# Designing a minibinder against a bacterial Rrf2 family regulator

The starting design is a 63-residue minibinder whose two helices lie against a bacterial transcriptional regulator of the Rrf2 family. All structures and outcomes here come from computational prediction, and none has been tested in the lab.

Target sequence: MKLSTRGRYALRAMIDLAQNQYNNLQPISLRDISLRQDISLQYLEQLFNKLKKADLVKSTRGAGGGYLLAKEAERINAGNIIRAVEGPIVLVDCILAGKKINKDSPKRCKKIEDCTIRVLLEEVTQRINQTLDAVSLKDLCKIAQKIKEGQKDER

Starting design: GDDDDDADLDDIEELFEFAYEVRQLAEDVRENGGDPESVKRVEKKLEDLESAMKRLQEFIDDN

Predicted complex (target, then binder):
């Protein structure tokens, strides 16, 4: 498991969407997010297709088009966003019951070290998901807003 | 500094970096039969991961 460019860009794009939606509740175009975040429009289209499929954003029709959050920012979390674009956040995908067994995965633990490591990695996986699920998009927006206000005060 | 305040995404990235390292170190333990030095490296990285999770939680609690 590793946070790819996909995960980083999805987080930045969702923060941008939420921040701009907070101001006036208007749909936000991917072109505007692309310009602000320096992410290609084509890449954002791929990300937002996945985010929409996960019910985190909804598209609007009309001139300009755009996106809105599908639910309140406090009900969207970092874990939701990352899983939508990266898939499951897991450290032990080759040992997970039934869903990810492949020919490279042992069907059962053959050594005591293998079983101990698997349990550890499952616990770590659980903790990571719980931590990410505790960080709401609203929290991320508050953090980004504080940074902007600190920069203005520094002037 | 102020770039460190953009660090809330950096804290999330750090969490993933540590988790990735935990996975890599744990796989080394599996391949090497669990030698004590390899296990110690896993344990140390778990402490780093726990610290990163705690920083995120404290930041949320402070806001």
């Amino acid at each position: 498991m590793k946070l790819s460019t996909r995960g980083r860009y999805a987080l930045r794009a969702m923060i941008d969407l939420a921040q701009n939606q907070y101001n006036n509740l208007q749909p936000i175009s991917l072109r505007d997010i692309s310009l602000r975040q320096d992410i290609s429009l084509q890449y954002l289209e791929q990300l937002f297709n996945k985010l929409k499929k996960a019910d985190l954003v909804k598209s609007t029709r009309g001139a300009g088009g755009g996106y809105l959050l599908a639910k309140e920012a406090e009900r969207i979390n970092a874990g939701n966003i990352i899983r939508a674009v990266e898939g499951p956040i897991v450290l032990v995908d080759c040992i997970l019951a039934g869903k990810k067994i492949n020919k490279d995965s042992p069907k059962r633990c053959k050594k005591i070290e293998d079983c101990t490591i698997r349990v550890l990695l499952e616990e770590v996986t659980q903790r990571i998901n719980q931590t990410l699920d505790a960080v709401s998009l609203k929290d991320l927006c508050k953090i980004a807003q504080k940074i902007k206000e600190g920069q203005k005060d520094e002037r | 500094g102020d770039d460190d305040d953009d660090a809330d995404l950096d804290d999330i990235e750090e969490l993933f970096e540590f988790a990735y390292e935990v996975r890599q170190l744990a796989e080394d333990v599996r391949e090497n039969g669990g030698d004590p030095e390899s296990v110690k490296r896993v344990e140390k990285k778990l402490e780093d991961l726990e610290s990163a999770m705690k920083r995120l939680q404290e930041f949320i609690d402070d806001n």

The binder's first helix runs from target R8 and L11, past the target's N-terminus, to target I117. Midway, binder F16 sits among target M1, K2, L3, I82, I89 and L132. The second helix follows a largely hydrophobic strip from target L120 to I143. Each candidate makes one or more mutations in the parent sequence, the best design so far, and is compared with it.

## The central contacts and their charged borders

Candidate 1 combines E13K and L56K. Binder E13 forms a salt bridge with target R8, and binder L56 rests on target T131. The candidate scores below the parent sequence, and the model cannot place it with confidence. A lysine facing an arginine probably turns attraction into repulsion, though the new charge at 56 could also be responsible.

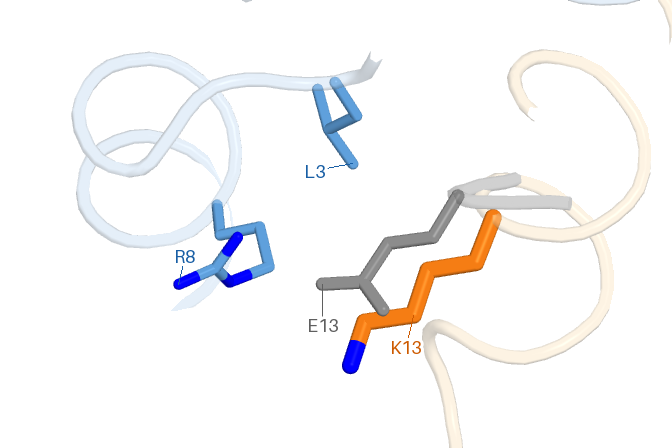
E13K near target L3 and R8, with the old side chain in gray, the new one in orange and target residues in blue. Only one of the repeated predictions is pictured each time, with dashes for its possible hydrogen bonds; the text follows the consensus of the predictions, so the two can differ.

Candidate 2 makes R23A, L46F and L49K. Binder R23 lies against target L91, hydrogen bonds to its backbone and pairs with target D93, while binder L46 and L49 meet target L120 and I128, respectively. By the score, this set is inferior, and no reliable pose emerges. Alanine cannot replace the arginine's polar contacts, and lysine seems a poor partner for an isoleucine.

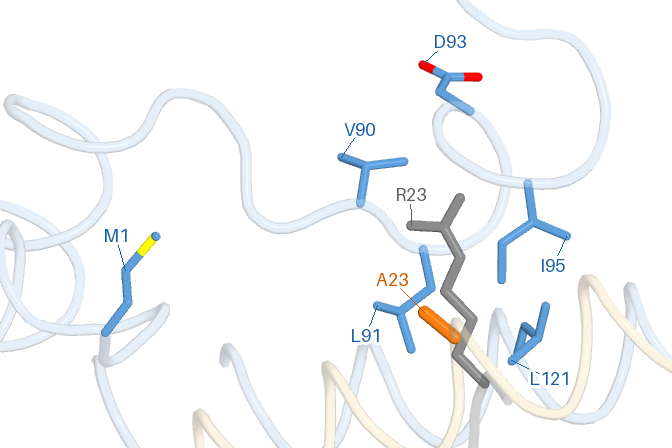
R23A with target L91, D93 and L121.

Candidate 3 joins F16Y, which adds a hydroxyl to the ring in the central hydrophobic cluster, to R23Q and L49K, again at the contacts with target L91, D93 and I128. It scores below the parent sequence. Its placement is uncertain, but putting polar groups into two greasy sites while removing a salt bridge offers several possible causes.

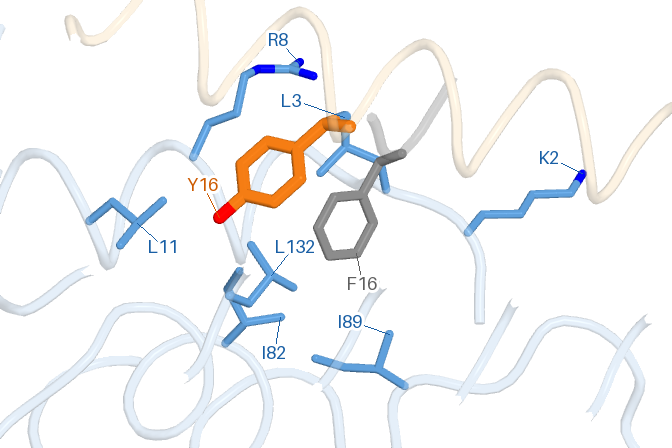
F16Y among target L3, I82, I89 and L132.

Candidate 4 pairs E13I with R30E. Binder E13 is the partner of target R8, and binder R30 lies against target D114 and I117. The result is inferior by the score, with no dependable binding geometry. Charge may matter at both ends, since one mutation removes a salt bridge and the other sets an acid beside an acid.

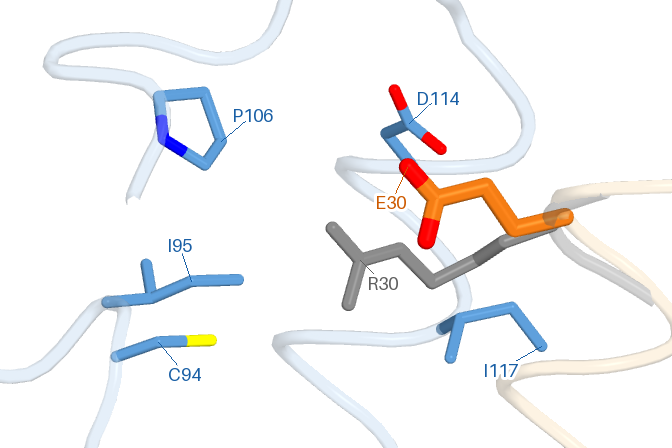
R30E near target D114 and I117, with the variant overlaid on the earlier design's pose.

## Around the target's N-terminus

Candidate 5 carries only Y20E, replacing a ring that leans on target M1 and K2. It scores above the parent sequence and takes its place. Binder E20 now hydrogen bonds to the backbone of target M1, while binder N63 loses a distant hydrogen bond to target K146. This mutation stands alone, so it earns the credit. A carboxylate likely suits the exposed backbone and positive charge at the start of the target chain better than a ring does.

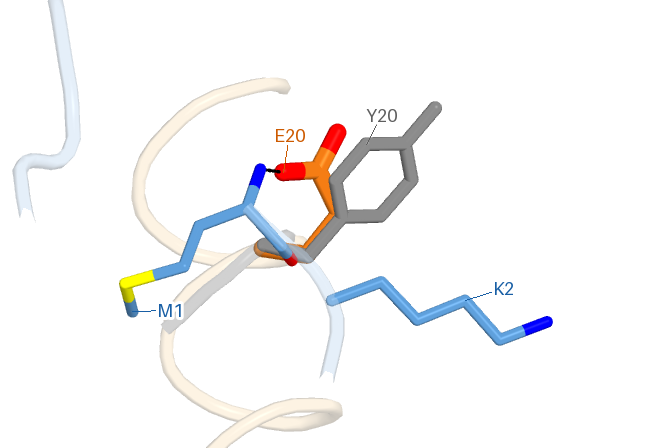
Y20E beside target M1 and K2.

Candidate 6 brings D4N, E20K and L49G. In the parent sequence, binder E20 holds that new hydrogen bond, while binder D4 and L49 only graze target Q151 and V124, respectively. The score falls far below the parent's, and the pose is unresolved. Lysine cannot accept a hydrogen bond as glutamate does, and glycine may loosen the second helix.

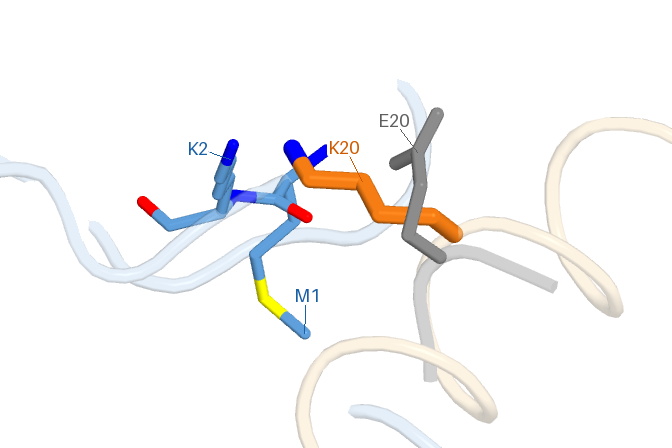
E20K beside target M1 and K2, with the variant overlaid on the earlier design's pose.

## Along the target's helical face

Candidate 7 consists of G34S, E50M and I60H. Binder G34 brushes target E113, binder E50 forms a salt bridge with target R127, and binder I60 sits on target A134 and V135. This combination proves inferior by the score. The model offers no firm pose, but the missing charge pair and a polar ring on a nonpolar patch are both plausible costs.

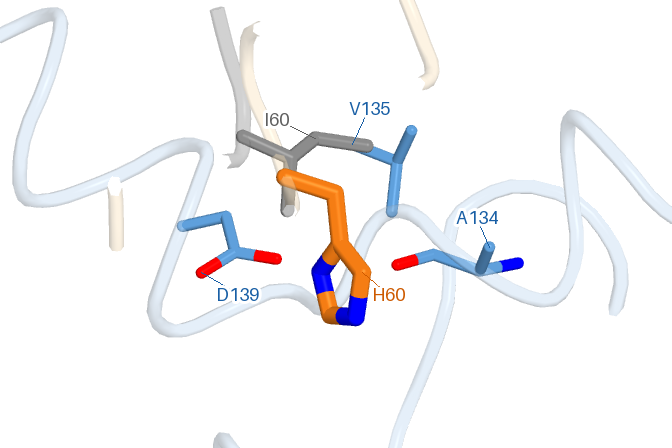
I60H near target A134, V135 and D139.

Candidate 8 introduces A26M, V29T and L49V. Binder A26 fits against target I117 and L121, binder V29 also meets target I117, and binder L49 lightly touches target V124. It scores far below the parent sequence and cannot be placed reliably. Methionine may be too large for the space at 26, and threonine makes a hydrophobic contact more polar. Valine is also less suited to a helix than leucine.

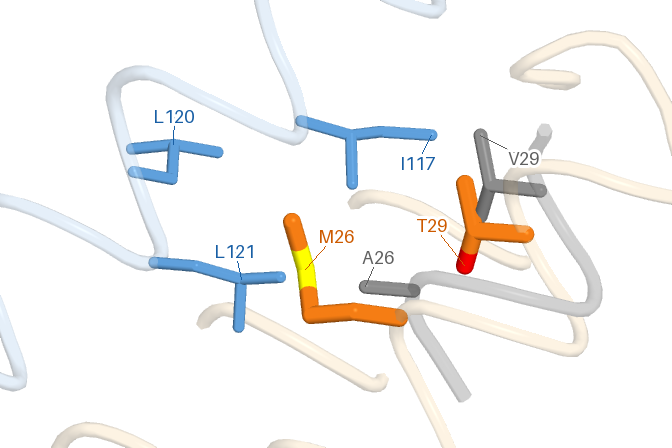
A26M and V29T facing target I117, L120 and L121.

Candidate 9 makes R23A and E27Q. Binder R23 now just rests on target L91, and binder E27 has no consistent partner on the target. The pair scores below the parent sequence, without a trustworthy pose. Losing the arginine's reach to target L91 is the simpler explanation, although E27Q could affect the binder's own helix.

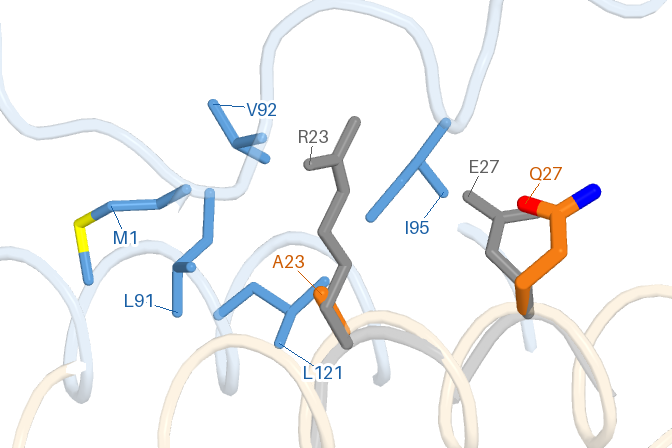
R23A and E27Q near target M1, L91 and L121.

## The two ends of the interface

Candidate 10 combines D5L and L9I. Binder D5 makes no lasting target contact, while binder L9 lies on target L11 and R12. The candidate is superior by the score and becomes the parent sequence. Binder L5 just reaches target A144, binder I9 adds target R8 to its neighbors, and binder D10 gains a salt bridge with that arginine. Trading an acid for leucine may help this very acidic stretch settle against the target, but neither mutation is tested alone.

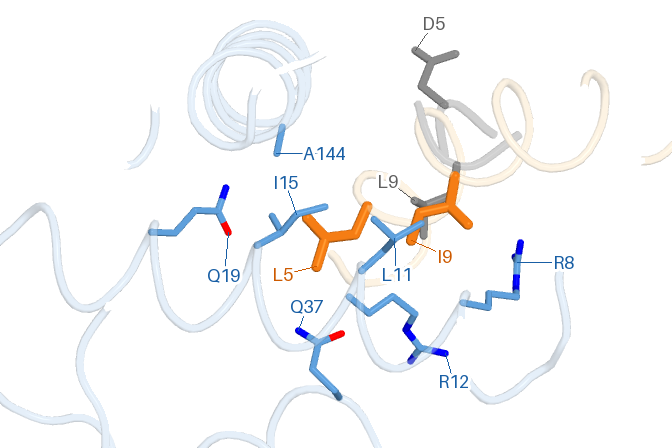
L9I and D5L with target R8, L11, R12, I15 and A144.

Candidate 11 makes R23I, A26F and R30E, at binder positions that touch target L91, I117 and D114, respectively. By the score it is far inferior, and its position on the target is uncertain. A bulky residue at 26 and an acid at 30 again look like liabilities, here on top of losing the arginine at 23.

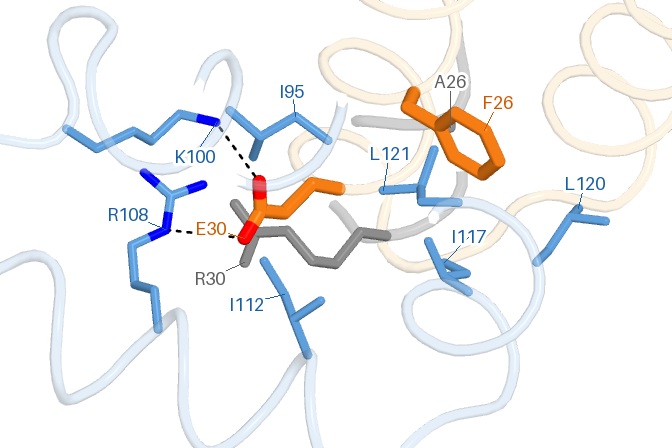
R30E and A26F near target I117, L120 and L121.

Candidate 12 carries D8R, G34A and I60V. Binder D8 lies against target L140 and I143, binder G34 skims target E113, and binder I60 covers target A134 and V135. Scoring above the parent sequence, it passes all three mutations on. Binder R8 keeps only target I143, binder V60 keeps only target V135, and binder A34 still skims target E113. Elsewhere, binder L15 gains target I128 and binder I9 loses target R12. These contacts do not explain the improvement.

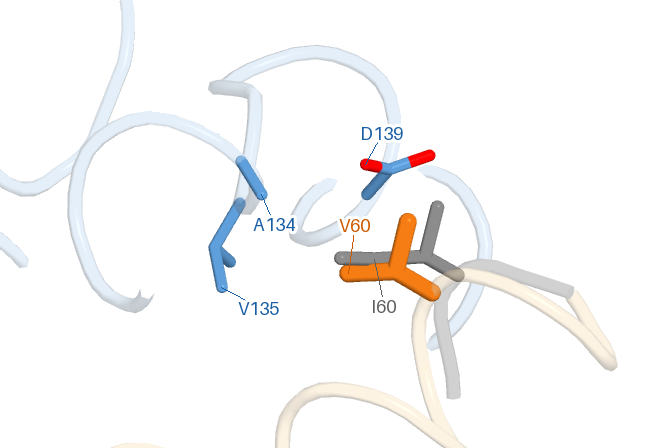
I60V near target A134, V135 and D139.

Candidate 13 introduces D4L, A26G and R30M. Binder D4 grazes target I143 and I147, binder A26 meets target I117, and binder R30 meets target D114. This set is superior by the score and is carried forward. Binder L4 now rests on target I147, binder M30 spans target D114 and I117, and binder G26 only brushes target I117 and L121. Binder A34 and L46 gain contact with target E113 and V124, respectively, while binder L15 loses target L132. Nonpolar side chains probably suit the isoleucines at both ends, and glycine may allow a closer approach, though their shares cannot be separated.

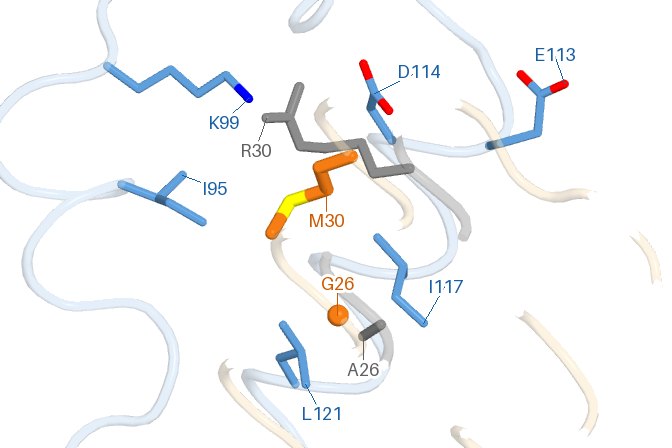
R30M and A26G with target D114, I117 and L121.

## The phenylalanine site and the binder's flanks

Candidate 14 is F16L alone, replacing the ring that touches target M1, K2, L3, I82, I89 and L132. It scores about level with the parent sequence, which is retained. Binder L16 keeps only target I82 and I89. Binder V60 regains target A134, but binder L4, L15 and M30 lose target I147, I128 and I117, respectively. Despite the thinner packing, a smaller hydrophobic residue seems sufficient here.

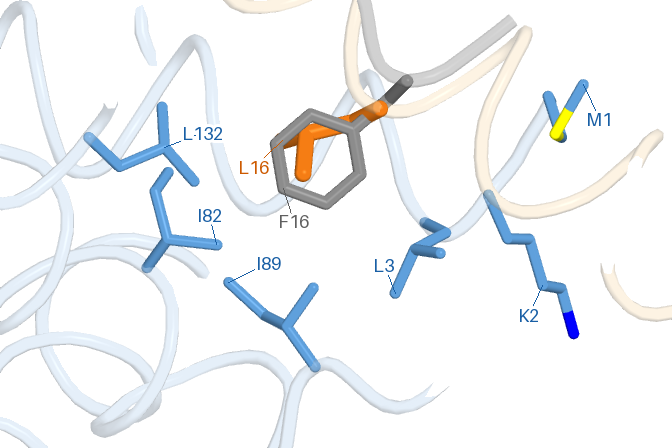
F16L among target M1, K2, L3, I82, I89 and L132.

Candidate 15 makes D3P, I9L and V42L. Binder D3 has no regular target contact, binder I9 currently touches target R8, L11 and R12, and binder V42 sits at the fringe of target I117 and L120. The candidate scores above the parent sequence and replaces it. All three positions keep the same contacts, so the cause may lie within the binder: proline can suit the start of a helix, and leucine favors helices more than isoleucine or valine does.

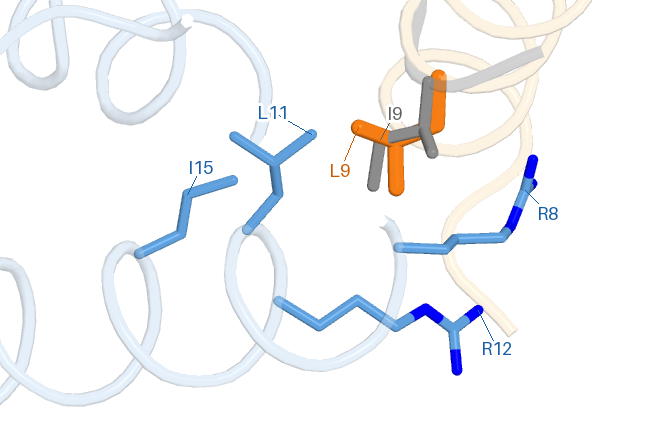
I9L beside target R8, L11, R12 and I15.

Candidate 16 combines F16Y, V22Y and M53H. Binder F16 fills the central cluster, binder V22 lightly contacts target L91 and L121, and binder M53 lies across target R127, I128 and T131. The score puts it far below the parent sequence. Binder Y16 holds target I82 and I89 and adds E86, but loses the ring's other partners. Binder Y22 presses on target L91 and V124, and binder H53 keeps only target T131, now with a hydrogen bond. Binder L15 gains target T131 and L132, while binder M30 loses target I117 and binder N63 loses a hydrogen bond to target D139. The new contacts apparently cannot make up for disturbing the hydrophobic center.

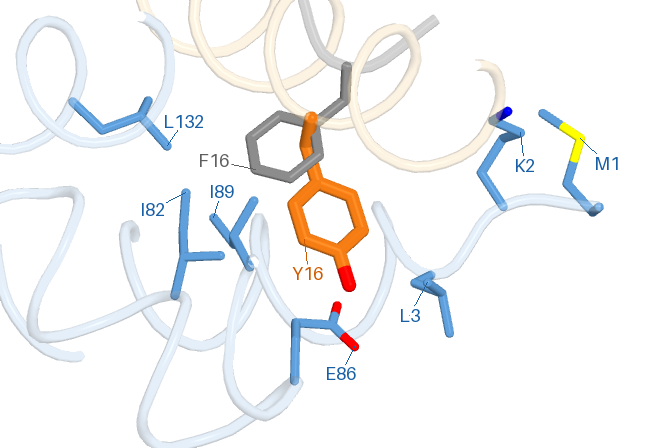
F16Y among target M1, L3, I82, E86, I89 and L132.

## What this target wants

The best design is candidate 15, which scores far above the start and has a confidently predicted interface. It carries D3P, D4L, D5L, D8R, Y20E, A26G, R30M, G34A, V42L and I60V, with position 9 back at leucine.

Final design: GDPLLDARLDDIEELFEFAEEVRQLGEDVMENGADPESVKRLEKKLEDLESAMKRLQEFVDDN

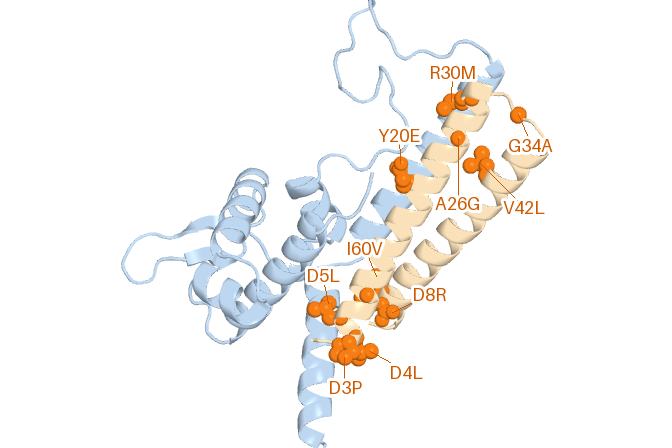
The whole final complex, with the target in pale blue, the binder in pale orange and side chains that differ from the start as orange spheres.

The predictions favor a hydrophobic center, with phenylalanine or leucine at binder position 16 against target I82 and I89. Binder L46, L49, M53, L56, F59 and V60 line the strip from target L120 to I143. At the ends, binder L4 covers target I147, and binder V29 and M30 cover target I117, beside a small residue at 26.

Around that center, they favor acids facing positive or hydrogen-bonding groups: binder D6, D10 and E13 at target R8, binder E50 at target R127, and binder E20 at the backbone of target M1. Binder R23 stays against target L91, and binder N63 hydrogen bonds to target D139 and K142.

The predictions argue against lysine at binder positions 13 or 20, tyrosine at 16, bulk at 26, an acid at 30, polar groups along the hydrophobic strip, and the tested replacements of binder R23 and L49. Only Y20E and F16L were tried singly, so the remaining preferences are inferred from mutations made in groups.